The target is an HTH psq-type domain-containing protein from Bifidobacterium, and the sequence used may represent just one domain of it.

Target sequence: MTIDKKVDCIKLAKAVVRQTRNDVLISKTQMTDIAVRCNRNRTTVSRALDTEDMTLSMWFASVSESEIDPLQLINEKIQEQSALADA

The binder was a nanobody (VHH) with this starting sequence: EVQLLESGGGEVQPGGSLRLSCAASGFISSSTPMSWYRQAPGKQREWVSTIYAGGKTEYAESVKGRFTISRDNAKNTLYLQMSSLRAEDTAVYYCATSGVIEDYGGRYVVEYWGQGTLVTVKP

Folding the sequences together gives this model.
């Protein structure tokens, strides 16, 4: 799968992190556990989730601690953003 | 807004089988867990089973080996295959999932529930 050049990559990144934030909240994953996994302060992780922009290391820590399938989530958001770009 | 609608309930003899379905409208991410609960007459609602992202499943001890939860993400549908049914399985069965809403700058986990489908196992 490729990312169509019509897709707004800023919107795509925000959609991925927004869904990750929701999954973290639903799973009750602790911010401190995520922070340890990526060697960051808890508040840095929390702020990244809230602003919907995070480094790859923070994102991998977030999905790993929440037991989210990262490939499934990325594929879901690419397909959603492709549909929005076609409309 | 997510709406859940259960179906497939009915009357069955002891030892019988039924398959329940839960059709979801609105968006539910494939990463979001989905669950079945049941409520027998005069009893509190009890957890039955949950399916997680990646296909991991969990079951209440009372239904292990008899019930199988599954999910079809393409159809946005949750299933419960019930086998070896007993009188004590008689209940209204509900599907449930979680979502997040934003209100006054805060974010809140909310639970969505269907209206239920009745399963009756005749004595």
């Amino acid at each position: 799968m490729t990312i169509d050049k019509k897709v707004d990559c800023i919107k795509l990144a925000k959609a991925v992190v927004r869904q990750t934030r929701n999954d973290v909240l639903i799973s009750k994953t602790q911010m401190t556990d995520i922070a340890v996994r990526c060697n960051r302060n808890r508040t840095t992780v929390s702020r990244a989730l809230d602003t919907e922009d995070m480094t790859l290391s923070m994102w991998f820590a977030s999905v790993s601690e929440s037991e989210i399938d990262p490939l499934q989530l990325i594929n879901e958001k690419i397909q959603e953003q492709s549909a929005l770009a076609d409309a | 807004e997510v709406q859940l609608l259960e179906s497939g309930g009915g009357e069955v003899q002891p030892g019988g089988s039924l398959r329940l379905s839960c059709a979801a409208s609105g968006f539910i991410s494939s990463s979001t867990p989905m669950s079945w609960y049941r409520q027998a007459p005069g009893k509190q609602r009890e957890w039955v089973s949950t399916i997680y992202a990646g296909g991991k499943t969990e079951y209440a001890e009372s239904v292990k080996g008899r019930f199988t939860i599954s999910r079809d993400n393409a159809k946005n549908t949750l299933y419960l295959q019930m086998s070896s049914l007993r009188a004590e399985d008689t209940a209204v069965y509900y599907c449930a999932t979680s979502g997040v809403i934003e209100d006054y700058g805060g974010r809140y986990v909310v639970e969505y529930w269907g209206q239920g489908t009745l399963v009756t196992v005749k004595p």

The site was mostly helical. One stretch of the target supplied R18, Q19, R21, N22, D23 and the hydrophobic pair L25 and I26. Another ran from loop residues E67, I68 and D69 into helical Q72, E76, K77 and E80. Initially, the binder's CDR1 met target Q19, D23, Q72, E76 and E80, while CDR3 lay mainly against R21, N22, L25 and I26.

Numbering is sequential along each chain and follows no antibody scheme. All structures and binding effects were predicted computationally, with nothing measured in the laboratory.

## Trial 1: S30→D

With S30→D in CDR1, predicted affinity decreased sharply. The serine had packed against and hydrogen-bonded to target Q72, whereas the variant could not be placed reliably. A negative charge may have been unwelcome so near the target's acidic E76.

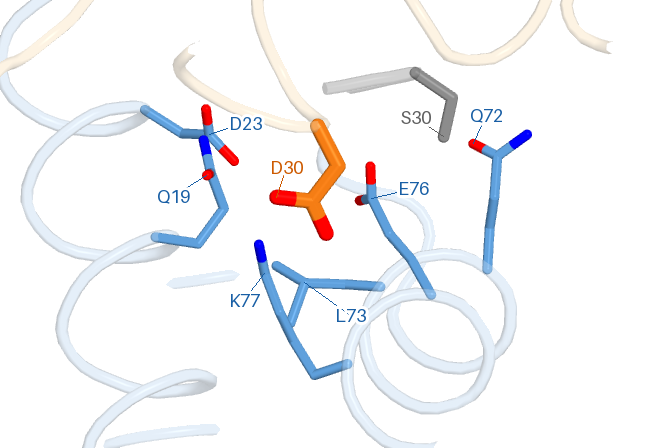
S30→D laid onto the earlier pose near target Q72 and E76, with the old side chain gray, the new one orange and target residues blue. Throughout, dashed lines are the polar contacts of just the one model drawn; the discussion ignores those that don't recur across predictions.

## Trial 2: G99→V + R107→D

The CDR3 pair G99→V + R107→D was far inferior by the score. Binder G99 had grazed target I26, while binder R107 had lain against target R21 and L25 and formed a salt bridge with D50. No dependable binding geometry emerged. Crowding at the glycine or the charge reversal could have been responsible.

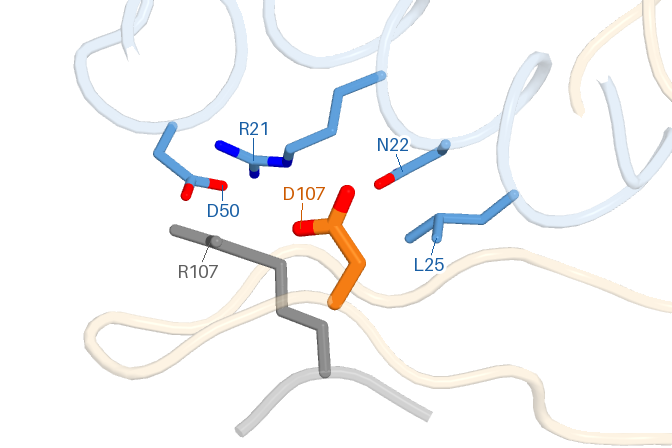
R107→D overlaid on the earlier pose beside target R21, L25 and D50.

## Trial 3: A53→D + G99→V

Predicted affinity decreased with A53→D + G99→V. Binder A53, in CDR2, had only brushed target E67, as G99 had I26, and the new pose was uncertain. Aspartate may have been repelled by the target's acidic loop. G99→V had now appeared in two inferior variants, though never alone.

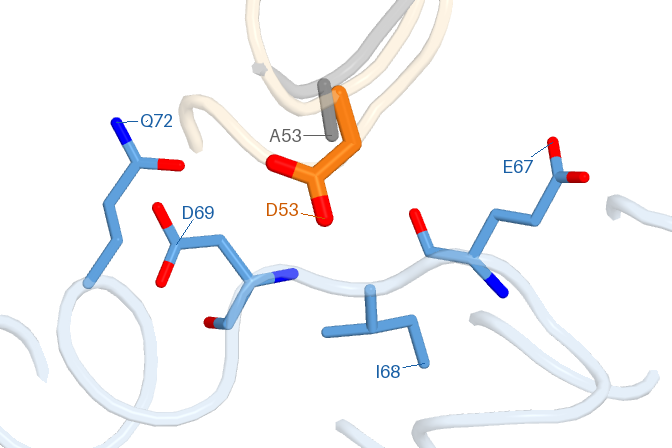
A53→D laid onto the earlier pose by target E67, I68, D69 and Q72.

## Trial 4: S30→T

S30→T left predicted affinity essentially unchanged. Threonine preserved the serine's hydroxyl group and its packing and hydrogen bond with target Q72. It added a hydrogen bond to target E76 and backbone hydrogen bonds to both residues. These extra contacts brought no evident benefit, and the starting design remained the current lead.

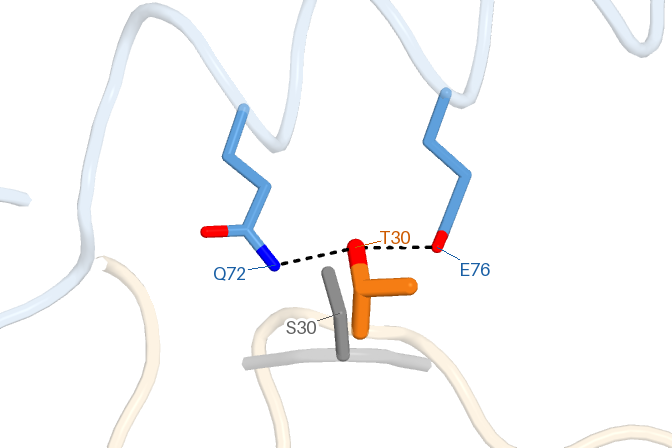
S30→T with target Q72 and E76.

## Trial 5: S98→L

The CDR3 replacement S98→L caused a large decrease in predicted affinity. Serine had rested against target I26, and the leucine variant had no trustworthy pose. Although leucine is chemically suited to an isoleucine neighbor, there was probably too little room for it here.

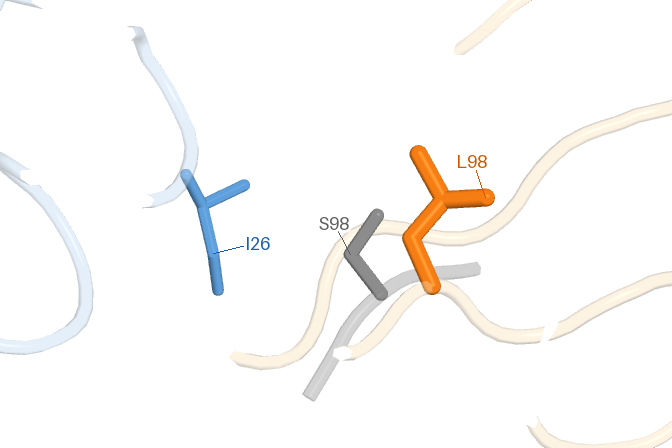
S98→L beside target I26.

## Trial 6: R107→L

R107→L, in CDR3, was superior by the score and became the current lead. Arginine had formed a salt bridge with target D50, but had also held its positive charge close to target R21. Leucine gave up the bridge and kept the packing against target R21 and L25. Relief of repulsion, together with a nonpolar surface for L25, plausibly outweighed the loss.

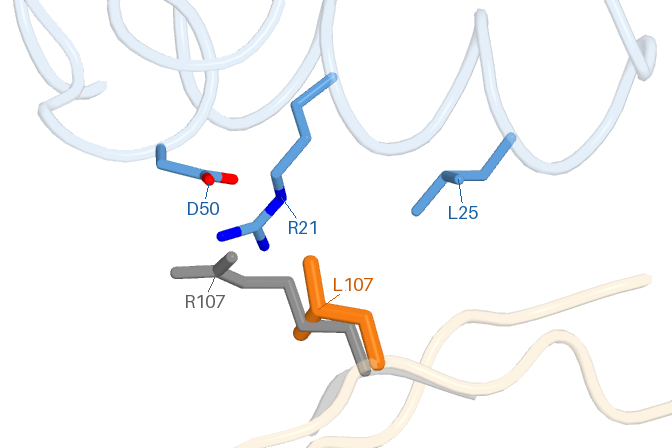
R107→L among target R21, L25 and D50.

## Trial 7: S29→T + G54→N

Adding S29→T + G54→N to the current lead decreased predicted affinity greatly. In CDR1, S29 had packed against target Q19 and hydrogen-bonded to E76; in CDR2, G54 had made a backbone hydrogen bond to target Q72. The variant's placement was unreliable. Either threonine's branch or a side chain in place of glycine might have disturbed a close fit.

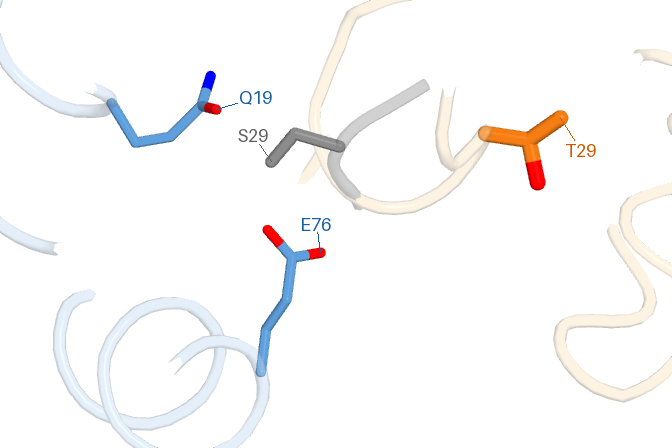
S29→T superimposed on the earlier pose with target Q19 and E76.

## Trial 8: S29→V + S98→A

By the score, S29→V + S98→A was markedly inferior. Valine lacks the hydroxyl that presumably linked binder S29 to target E76, and alanine trimmed the binder side chain resting on target I26. Losing the hydrogen bond was a plausible cause, but there was no credible pose, and neither replacement was tested alone.

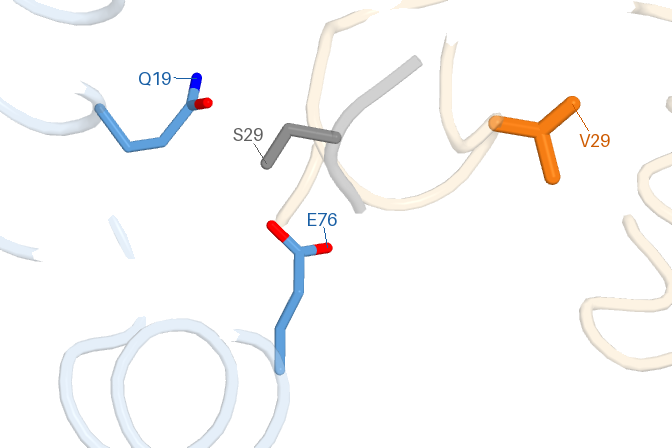
S29→V laid onto the earlier pose near target Q19 and E76.

## Trial 9: P33→A + S98→A

A steep decrease in predicted affinity followed P33→A + S98→A. Both binder residues had met target I26, P33 only marginally from CDR1, and the variant's binding mode was unresolved. Proline may have helped hold the loop's shape, although S98→A, shared with the previous trial, could equally have been the cause.

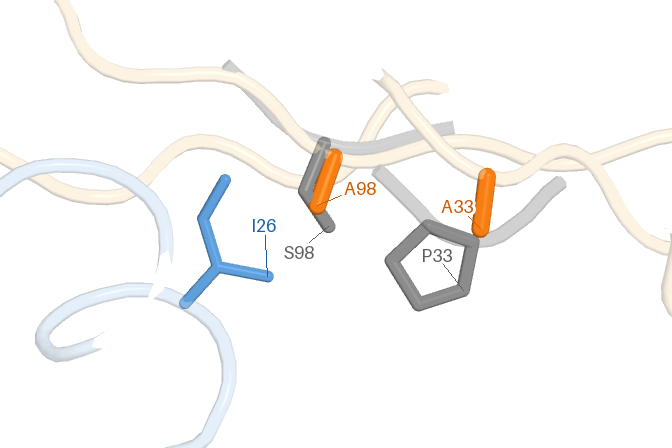
P33→A and S98→A around target I26.

## Trial 10: S30→Q + A53→S

With S30→Q + A53→S, predicted affinity increased greatly, and both replacements joined L107 in the current lead. In the preceding lead, binder S30 had packed against target Q72 and hydrogen-bonded to E76. Glutamine kept that packing and a backbone hydrogen bond to E76, while its side chain bonded to Q72 instead.

In CDR2, S53 retained alanine's packing against target I68 and added hydrogen bonds to the D69 backbone and to Q72. Neutral polar groups thus appeared to suit this acidic region, although the gain could not be assigned to either replacement separately.

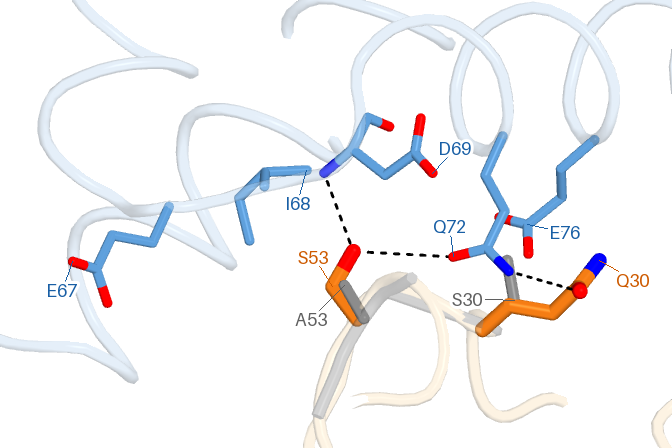
S30→Q and A53→S with target I68, D69, Q72 and E76.

## Trial 11: L107→D

L107→D was inferior to the current lead by the score. Aspartate still packed against target R21 and gained a salt bridge to it, but lost leucine's contact with target L25. Elsewhere, binder S53 lost its hydrogen bond to target Q72, and binder K56 its salt bridge to target E67. The new charge pair apparently could not repay these losses.

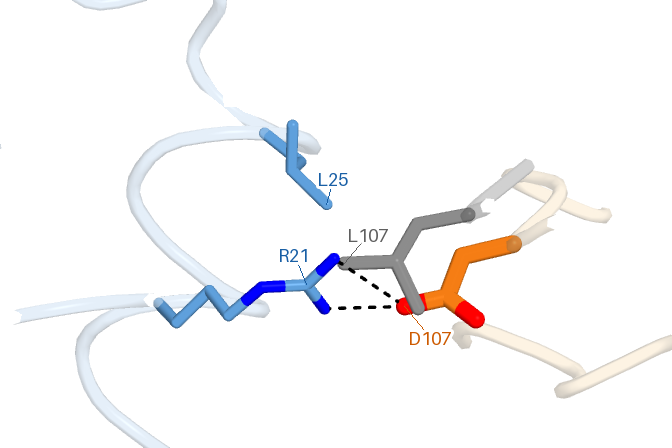
L107→D next to target R21 and L25.

## Trial 12: S29→Y + V109→L

Predicted affinity decreased substantially for S29→Y + V109→L. Binder S29 had engaged target Q19 and E76, and V109 in CDR3 had sat against target L25 and I26. The variant could not be positioned with confidence. Both replacements added bulk at existing contacts, so crowding at either was possible.

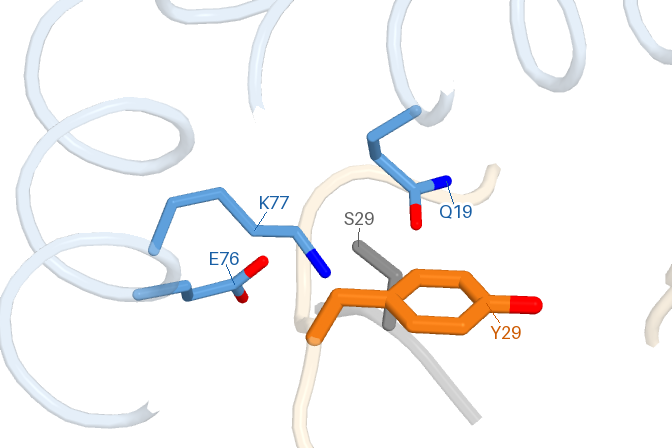
S29→Y near target Q19, E76 and K77.

## Trial 13: G54→E

The CDR2 replacement G54→E proved far inferior by the score. Glycine's backbone hydrogen bond to target Q72 disappeared, and glutamate lay against target D69, bringing two negative charges together. Repulsion and the lost bond probably both contributed.

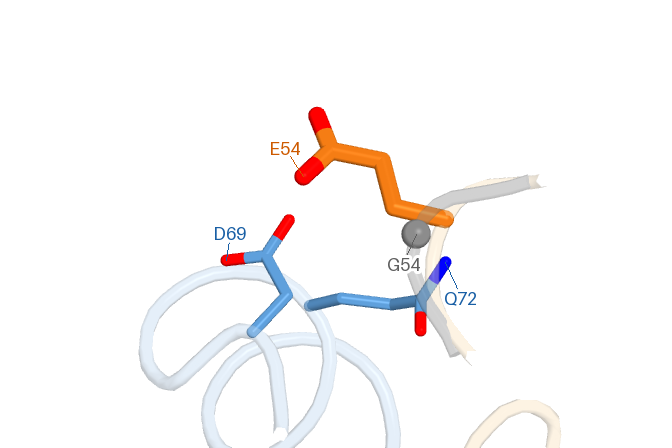
G54→E beside target D69 and Q72.

## Trial 14: Q30→S + T32→L

Q30→S + T32→L, both in CDR1, sharply decreased predicted affinity. Binder Q30 had bonded to target Q72 and E76, while T32 had made only glancing contact with target Q19, D23 and I26. No reliable pose was obtained. Serine had been accommodated at position 30 before, which cast suspicion on leucine's bulk, though losing glutamine may also have mattered.

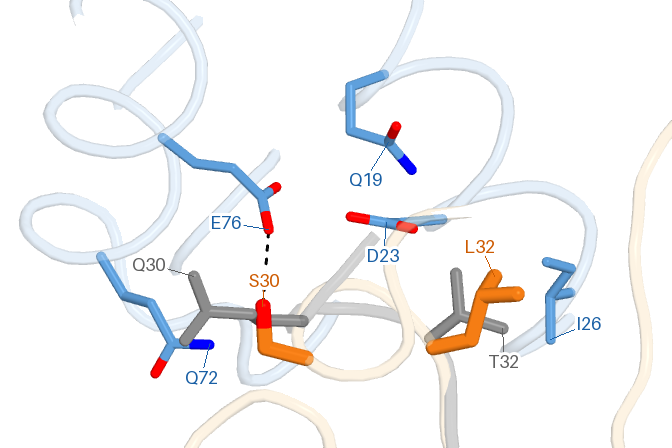
Q30→S and T32→L with target Q19, D23, I26, Q72 and E76.

## Trial 15: F27→Y + S53→L

The variant F27→Y + S53→L was inferior by the score, and by a wide margin. F27 in CDR1 had packed against target E76 and E80, and the new arrangement was uncertain. Leucine could not reproduce the side-chain hydrogen bonds of binder S53 to target D69 and Q72, a possible explanation that left the effect of tyrosine's hydroxyl unknown.

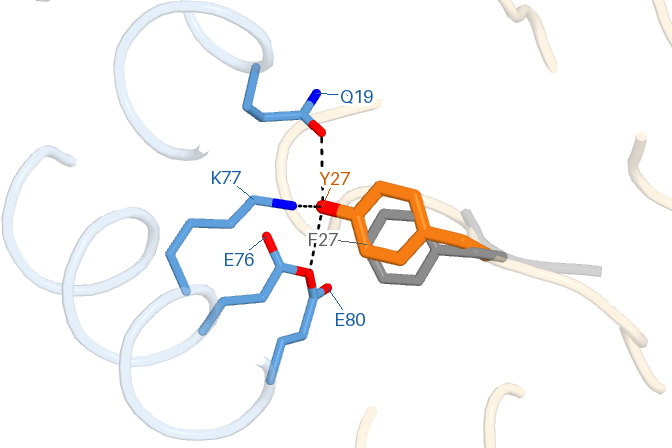
F27→Y near target E76, K77 and E80.

## Trial 16: F27→K + S29→Y

F27→K + S29→Y produced a large decrease in predicted affinity. Lysine exchanged phenylalanine's packing against target E76 and E80 for a salt bridge to E80. Tyrosine lay against target Q19 and E76 but lacked serine's hydrogen bond to E76. The new contacts seemed a poor trade, although the two effects could not be separated.

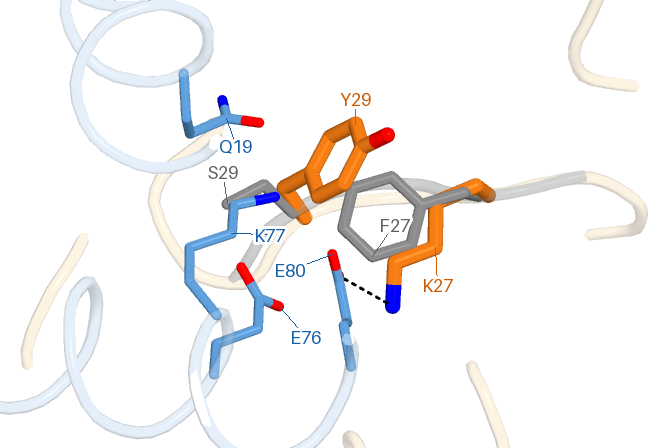
F27→K and S29→Y with target Q19, E76, K77 and E80.

## The resulting design

The best design was that of trial 10, carrying S30→Q + A53→S + R107→L. It was far superior to the start by the score, and its interface was predicted with moderate confidence.

Final sequence: EVQLLESGGGEVQPGGSLRLSCAASGFISQSTPMSWYRQAPGKQREWVSTIYSGGKTEYAESVKGRFTISRDNAKNTLYLQMSSLRAEDTAVYYCATSGVIEDYGGLYVVEYWGQGTLVTVKP

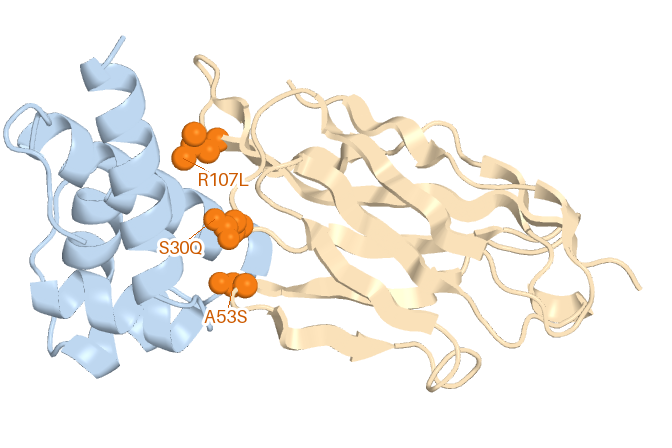
The whole final complex, with the target pale blue, the binder pale orange and side chains differing from the start as orange spheres.

## What the predictions favored

Around target Q72 and E76, the predictions favored neutral hydrogen-bonding residues on the binder: serine at 29, the combination of glutamine at 30 and serine at 53, and glycine at 54 with its backbone bond. Binder F27 supplied aromatic packing against target E76 and E80. Further modelled contacts, never varied, linked binder S31 to target Q19, D23 and I68, binder K56 to target E67, and binder E102 to target R18.

Over target L25 and I26, the favored design used the nonpolar CDR3 residues V100, L107 and V109, with a small serine at 98. At binder position 107, leucine was preferred to both arginine and aspartate, even though each charged residue formed a salt bridge.

The clearest things to avoid were acidic side chains at binder positions 30 and 54 and leucine's bulk at 98. Replacements at 27, 29, 32, 33, 99 and 109, alanine at 98, and aspartate or leucine at 53 were also disfavored, but were tested only in pairs, so their individual costs remained uncertain.